Side-chain changes in a minibinder against an NADH:ubiquinone oxidoreductase subunit

The target is the NADH:ubiquinone oxidoreductase 30kDa subunit domain-containing protein from Candidatus Hadarchaeia.

Target sequence: MNSQEVAELIKAEVDEVRIISERCLFASSDQRRFLNILKLLKANGVTHLSTITALDNGKAIELIYHFDCKPALLNLKIFLPLEDPKIPTITDLFPGAILYERDIMEMIGVKVEGHPDPRRLFLPEDWPQGKYPLRKQREEKTA

Starting binder sequence: LIRVRVFVRLEPADGDTVLPVVIELYRDGDFVDRSEAFYINEPGSTITVSVVLLYVPTRSGNYTAKAYVRINGDGPEVREASRYVHH

The two are predicted to dock like this:
């Protein structure tokens, strides 16, 4: 699917779509519509998740799922709250997500609900709970 | 497990700038895997984004990661790293 075909497919489930080229589009949505978007993609032959990226913008967590729709890459952004951010696992639809989901859990502190193996990937065993490398520092006092 | 993480600092721009970031992984010169991401840079603030490639080796070999970042339409900036992996 090119970007126009992807945009038409998902438009009812996203807040906005921005087409840059035949190979590149951006969309944003929320966690309630997230799985519906992925089901539409899967039903239309999308099988490959390129990567998951995450950032803390100071007000919210932004998760960006990069789906390879060939030739288009869909850059799907989901906004989550800074406190207790949660998103369902997509490993049933996209098994290649399993390690990328573990990465966002340890690096930015998003709970991936229903993940089949939610263990740490790279952070050492003695890494402090609640300390996430990709989060912006907030004012905190040393105990 | 191989993790390749690329951090890109995006400076504020006069208009929206699309940033492609690509990570390619090679084993003994043969293509193995690729992660691709696009970002939109918004005017008014500096952001740092990261792109990650995660790969579980199925063979021993010399693994080379190449990261490509294109900013403002200039040719890609390339970074390269290699490591031998025993499987």
């Amino acid at each position: 699917m090119n970007s126009q075909e992807v945009a038409e497919l998902i438009k009812a489930e996203v807040d906005e779509v921005r087409i840059i080229s035949e190979r590149c589009l951006f969309a944003s949505s929320d966690q309630r519509r997230f799985l519906n978007i992925l089901k539409l993609l899967k039903a239309n032959g999308v099988t490959h998740l390129s990567t998951i990226t995450a950032l803390d913008n100071g007000k919210a967590i932004e998760l960006i799922y990069h789906f390879d729709c060939k030739p288009a890459l869909l850059n799907l952004k989901i906004f989550l709250p800074l406190e207790d951010p949660k998103i369902p696992t997509i490993t049933d639809l996209f098994p290649g997500a399993i390690l990328y989901e573990r990465d966002i859990m340890e690096m930015i502190g998003v709970k991936v609900e229903g993940h089949p193996d939610p263990r740490r990937l790279f952070l050492p065993e003695d890494w402090p709970q609640g300390k996430y490398p990709l989060r912006k520092q907030r004012e905190e006092k040393t105990a | 497990l191989i993790r390749v993480r690329v951090f890109v600092r995006l400076e504020p721009a006069d208009g929206d700038t699309v940033l492609p970031v690509v990570i390619e992984l090679y084993r003994d010169g043969d293509f193995v895997d690729r992660s691709e991401a696009f970002y939109i840079n918004e005017p008014g603030s500096t952001i740092t984004v990261s792109v990650v490639l995660l790969y579980v080796p199925t063979r021993s070999g010399n693994y080379t990661a190449k990261a490509y970042v294109r900013i403002n339409g200039d040719g890609p900036e390339v970074r390269e790293a290699s490591r031998y992996v025993h499987h």

All structures and binding outcomes described here come from computed models of the complex, and none is measured.

1. The first design carries Ala37→Ser in the binder's third strand, where alanine rests against the target's His66. The predicted hold on the target is neither tighter nor looser. Serine keeps that contact, although the binder's Glu36 loses its salt bridge to the target's Arg23. The site apparently has room for a small hydroxyl group. The starting sequence remains the template, the best design so far and the one on which the next change is made.

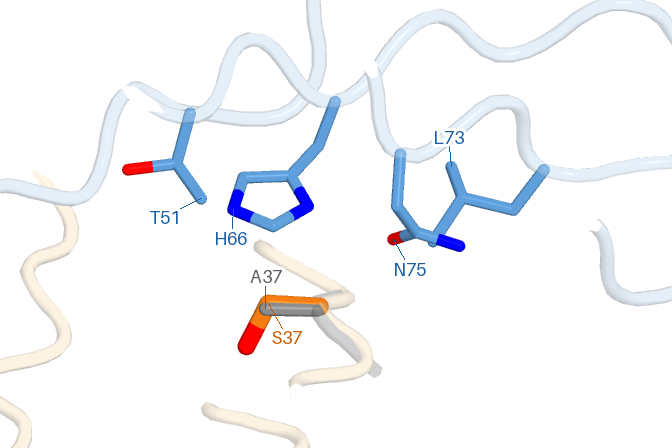
Ala37→Ser, with the old side chain in gray, the new one in orange, and target residues Thr51, His66, Leu73 and Asn75 in blue. Here and below, any dashes link polar atoms that lie close in one sampled model; the discussion ignores those that don't recur across predictions.

2. This design combines Arg5→Met in the first strand with Leu53→Tyr in the fourth. Arg5 forms a salt bridge with the target's Asp103 and lies against its Met107, while Leu53 only grazes the target's Tyr100. Relative to the template, the pair greatly reduces predicted binding. Met5 finds no lasting partner and Tyr53 remains marginal. The binder's Ser35 also loses contact with the target's Thr51 and Tyr100. Removing the charge that pairs with Asp103 is the likeliest cause, though the two changes are not tested separately. Both are discarded.

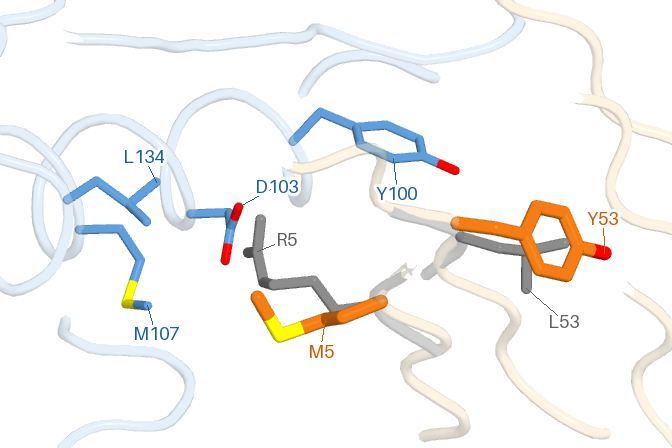
Arg5→Met and Leu53→Tyr, with target residues Tyr100, Asp103, Met107 and Leu134.

3. Ile47→Arg replaces a fourth-strand residue that has no consistent contact with the target. The modeled complex suggests that this tightens binding. Arg47 forms a salt bridge with the target's Glu62, and the binder's Val49 settles against the target's Thr53, although some third-strand packing is lost. A long, positively charged side chain can probably reach an acidic group of which isoleucine makes no use. This design becomes the template.

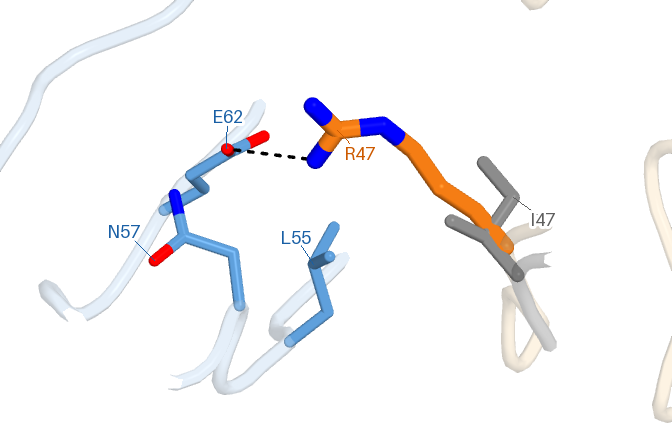
Ile47→Arg, with target residues Leu55, Asn57 and Glu62.

4. Pro20→Arg falls in the second strand, where proline does not engage the target. The prediction is that binding strengthens. Arg20 has no steady partner either, but the neighboring strand shifts: the binder's Glu36 and Phe38 regain packing against the target's Leu73 and Asn75, and the binder's Tyr39 trades the target's Thr53 for Leu55. Direct contacts do not explain the gain. Proline lacks a backbone amide hydrogen and often distorts strands, so replacing it may help the sheet settle. Arg20 joins the template.

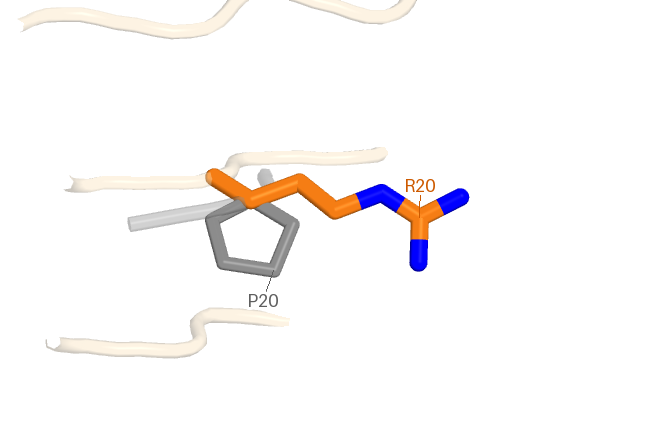
Pro20→Arg, with no target residue near enough to be drawn.

5. The next change is Ile40→Leu, at a third-strand position that leans on the target's Phe26. The computed grip on the target is about the same. Leu40 keeps the aromatic contact and also touches the target's Arg18, while the binder's Arg20 comes near the like-charged Arg23 of the target. The two isomers seem to cover this patch about equally well, and the template keeps isoleucine.

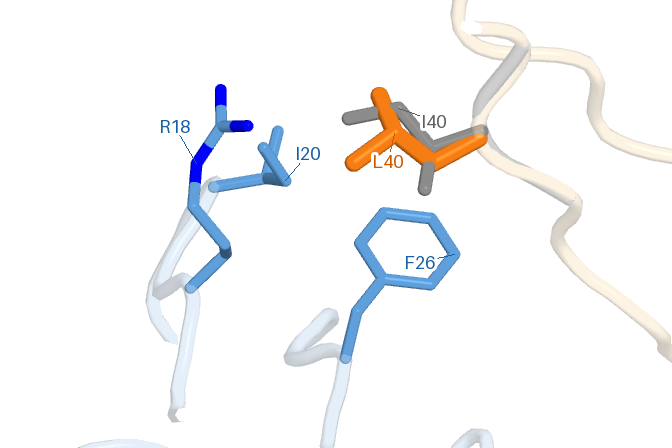
Ile40→Leu, with target residues Arg18, Ile20 and Phe26.

6. Arg3→Lys alters a first-strand residue that pairs with the target's Asp103 and lies along its Phe122. The change does essentially nothing to predicted binding. Lysine preserves both interactions, which suggests that a positive charge on a long aliphatic stem is sufficient here, with no special need for the guanidinium group. The template is unchanged.

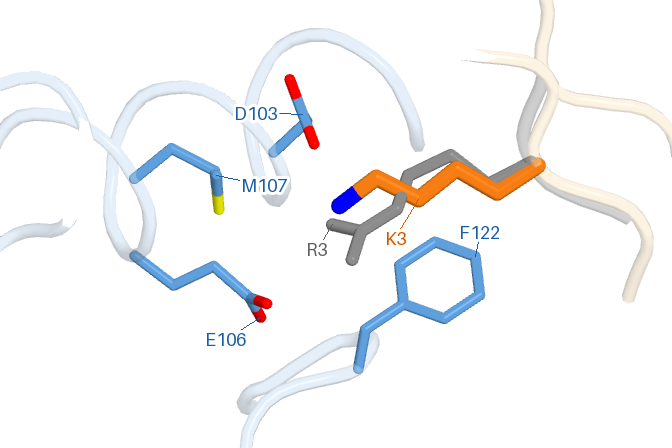
Arg3→Lys, with target residues Asp103, Glu106, Met107 and Phe122.

7. Arg3→Met and Ala37→Arg are made together. In the template, Arg3 meets the target's Asp103 and Phe122, and Ala37 meets its His66. The model points to much looser binding. Met3 retains the packing but cannot form the salt bridge. Arg37 spreads onto the target's Thr51, and the binder's nearby Ser35 loses its hydrogen bond to the backbone of the target's Ser50. The missing charge pair, crowding around position 37, or both could be responsible. Neither change is kept.

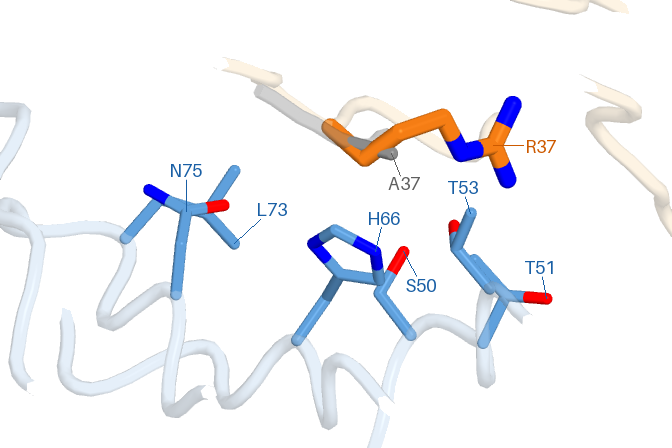
Ala37→Arg, with target residues including Ser50, Thr51, Thr53 and His66.

8. Phe38→Tyr adds a hydroxyl to a third-strand ring that sits among the target's Cys24, Phe26, Leu73 and Asn75, with a backbone hydrogen bond to the last of these. Binding is expected to stay much as it is. Tyrosine reproduces all these contacts, so the ring probably does the work while the hydroxyl finds no partner on the target. Phenylalanine stays in the template.

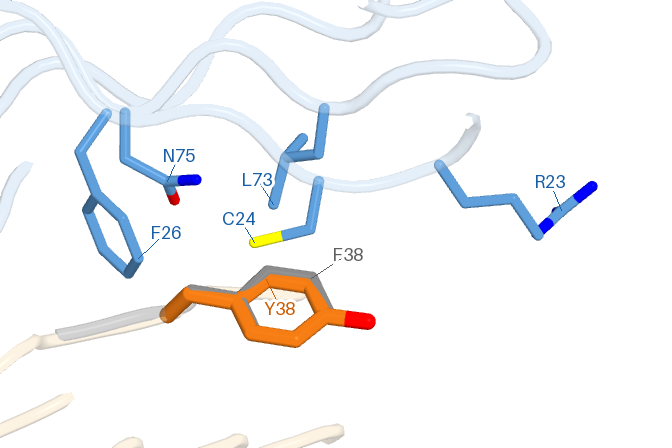
Phe38→Tyr, with target residues Arg23, Cys24, Phe26, Leu73 and Asn75.

9. The change here is Ser50→Asn in the binder's fourth strand, where serine touches the target's Leu134. The modeled hold is no firmer and no weaker. Asparagine keeps that contact and adds a hydrogen bond to the backbone of the target's Ala54, while the binder's Arg5 slips off the target's Met107. The new bond may do little more than replace one to water. The change is not carried forward.

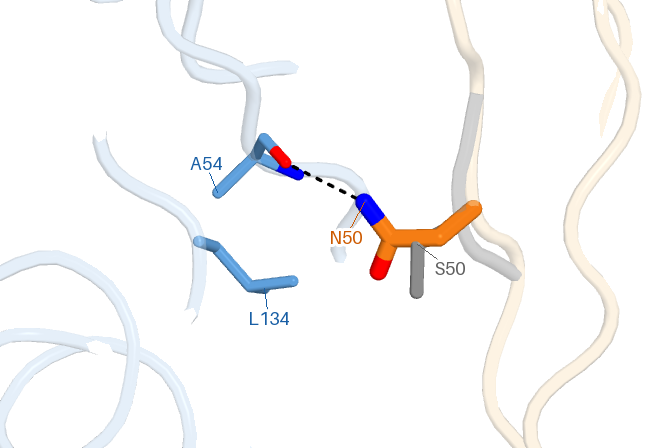
The binder's Ser50→Asn, with target residues Ala54 and Leu134.

10. Glu36→Gln removes a charge from the third strand, at a residue that contacts the target's Leu73 and makes a backbone hydrogen bond to the target's Ser50. The effect on computed binding is negligible. Glutamine has nearly the same shape and maintains both interactions, neither of which appears to need a carboxylate. The template retains glutamate.

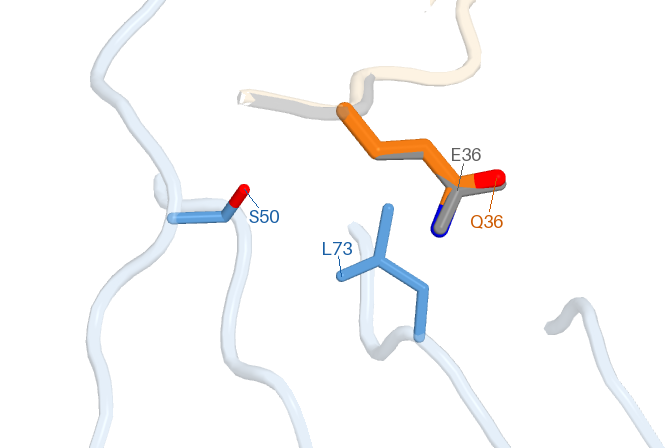
Glu36→Gln, with target residues Ser50 and Leu73.

11. Ala37→Glu is made alone, at the position facing the target's His66. The modeled complex indicates far looser binding than with the template. Glu37 touches the target's Thr51 as well as His66, but the binder's Ser35 loses its packing against Thr51 and its hydrogen bonds to the target's Ser50 and Tyr100. Since serine is tolerated at position 37, the likely problem is a larger, charged group forced into a close-fitting site, where it disturbs its neighbors. Alanine stays.

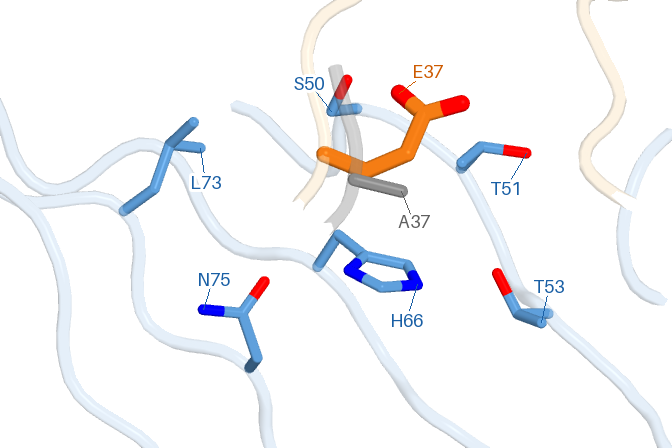
Ala37→Glu, with target residues including Ser50, Thr51, Thr53 and His66.

12. Phe38→Tyr returns together with Thr48→Tyr in the fourth strand. Phe38 occupies the patch around the target's Phe26 and Leu73, whereas Thr48 merely brushes the target's Leu55. The prediction is that binding is essentially unaltered. Tyr38 again matches the contacts of phenylalanine, and Tyr48 engages Leu55 no more than threonine does. Its ring presumably lies too far toward the edge of the interface to bury useful surface. Neither change is adopted.

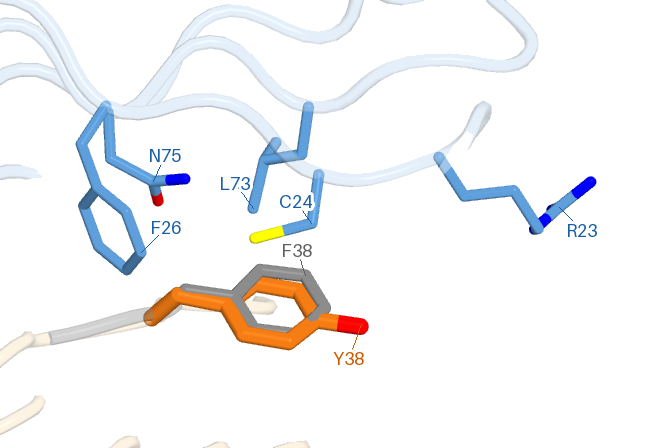
Phe38→Tyr, beside target residues Arg23, Cys24, Phe26, Leu73 and Asn75.

13. This design pairs Ile40→Leu with Arg70→Trp in the fifth strand. Ile40 rests on the target's Phe26, and Arg70 has no regular contact with the target. The predicted hold is tighter. Leu40 again adds the target's Arg18, while Trp70 stays clear of the interface. Leucine alone is neutral in design 5, which implicates tryptophan, either by itself or in combination. The contacts do not show how, though an effect on the binder's own fold is possible. Both changes enter the template.

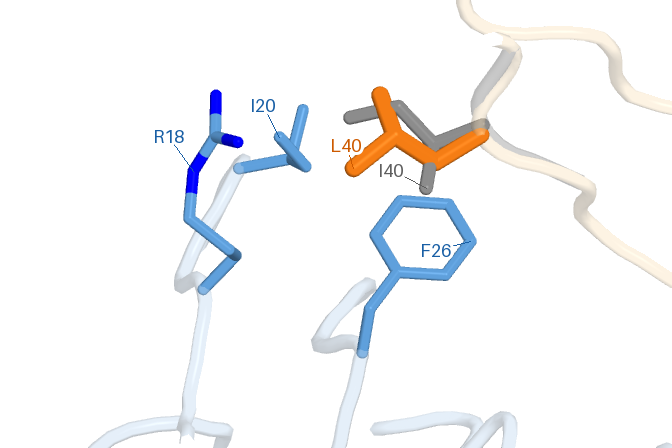
Ile40→Leu, beside target residues Arg18, Ile20 and Phe26.

14. Leu54→Ser shortens a fourth-strand residue that lies against the target's Leu99 and Tyr100 and forms a backbone hydrogen bond with the latter. Relative to the template, it makes little difference to predicted binding. Serine still touches both residues and keeps the bond, so the main chain probably matters more here than the hydrophobic side chain. Leucine is retained.

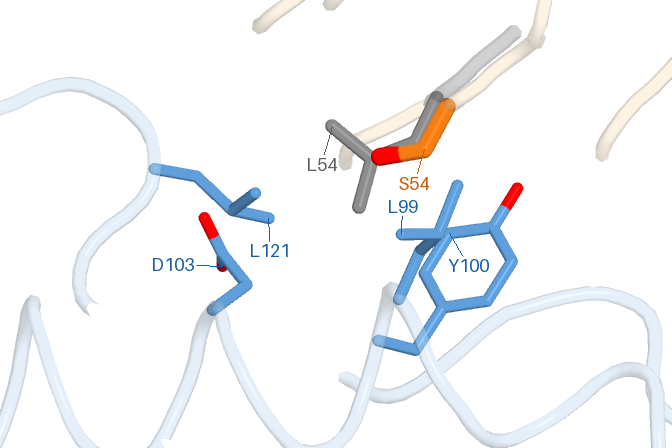
Leu54→Ser, with target residues Leu99, Tyr100, Asp103 and Leu121.

15. Ala37→Thr and Phe38→Leu alter adjacent third-strand residues. Ala37 faces the target's His66, and Phe38 contacts its Cys24, Phe26, Leu73 and Asn75. The model suggests that binding loosens sharply. Leu38 keeps the backbone hydrogen bond but no longer packs against Leu73 or Asn75. Thr37 still meets His66, yet the binder's Ser35 loses its hydrogen bonds to the target. Leucine may underfill the aromatic site and branched threonine may crowd its own, but their shares cannot be separated. Both are discarded.

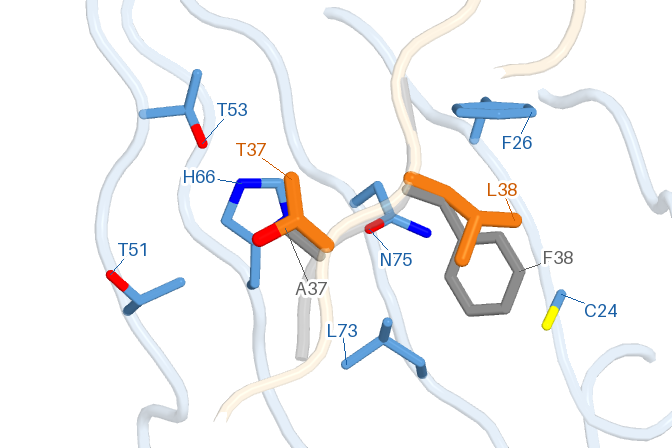
Phe38→Leu and Ala37→Thr, with target residues including Cys24, Phe26, His66, Leu73 and Asn75.

16. Val56→Ile enlarges a loop residue that just reaches the target's Leu99. The expectation from the model is that binding stays about level. Isoleucine sits more fully against Leu99, and the binder's Leu54 gains contact with the target's Asp103. This extra packing is probably too small and peripheral to matter, and the template keeps valine.

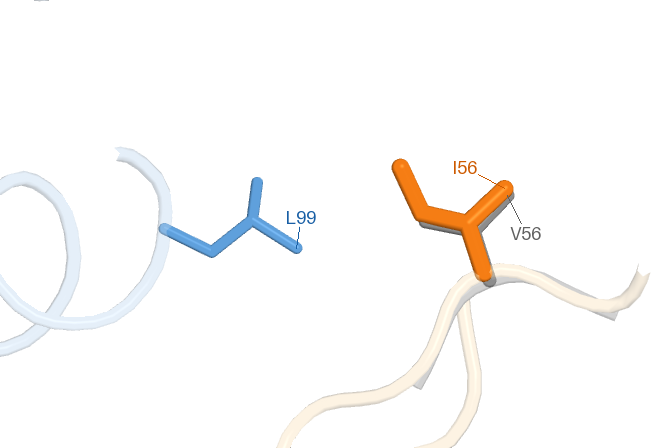
Val56→Ile, with target residue Leu99.

The best design overall is design 13, which carries Pro20→Arg, Ile40→Leu, Ile47→Arg and Arg70→Trp and is predicted to bind far better than the starting sequence.

Final binder sequence: LIRVRVFVRLEPADGDTVLRVVIELYRDGDFVDRSEAFYLNEPGSTRTVSVVLLYVPTRSGNYTAKAYVWINGDGPEVREASRYVHH

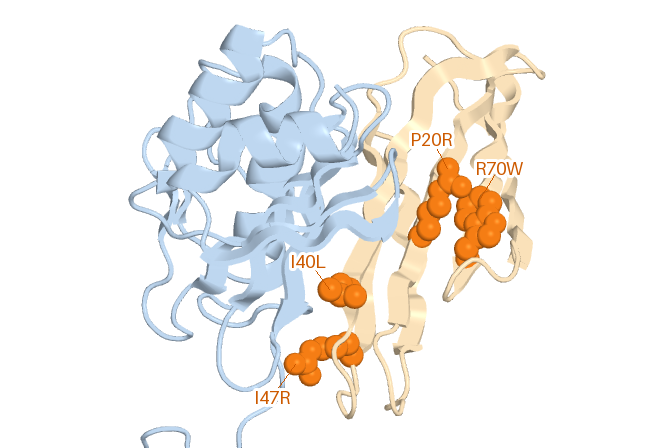
The whole final complex, with the target in pale blue, the binder in pale orange and the side chains that differ from the start as orange spheres.

The predictions favor a binder whose third strand fits closely against the target. Binder position 38 is best served by an aromatic ring, either phenylalanine or tyrosine, and position 37 by a small residue, alanine or serine. Position 40 accepts leucine or isoleucine against the target's Phe26. The binder's Ser35 should keep its hydrogen bonds to the target's Ser50 and Tyr100, since every design with a large predicted loss gives up one or both. Binder positions 36, 38, 52 and 54 also attach through backbone hydrogen bonds, and 36 and 54 tolerate glutamine and serine, respectively.

Around this core, the models favor positive side chains at binder positions 3 and 5, facing the target's acidic Asp103 and Glu106. They also favor arginine at 47, although its partner varies: in the final complex it lies against the target's Asn57, while the target's Glu62 accepts a hydrogen bond from the binder's Tyr39. Arginine at 20, and tryptophan at 70 together with Leu40, appear to help indirectly.

The predictions argue against glutamate, and probably other bulky residues, at binder position 37. On the weaker evidence of paired changes, they also argue against removing the ring at 38 or the charge at 3 or 5. An added contact at position 50 or 56 is not by itself enough to improve predicted binding.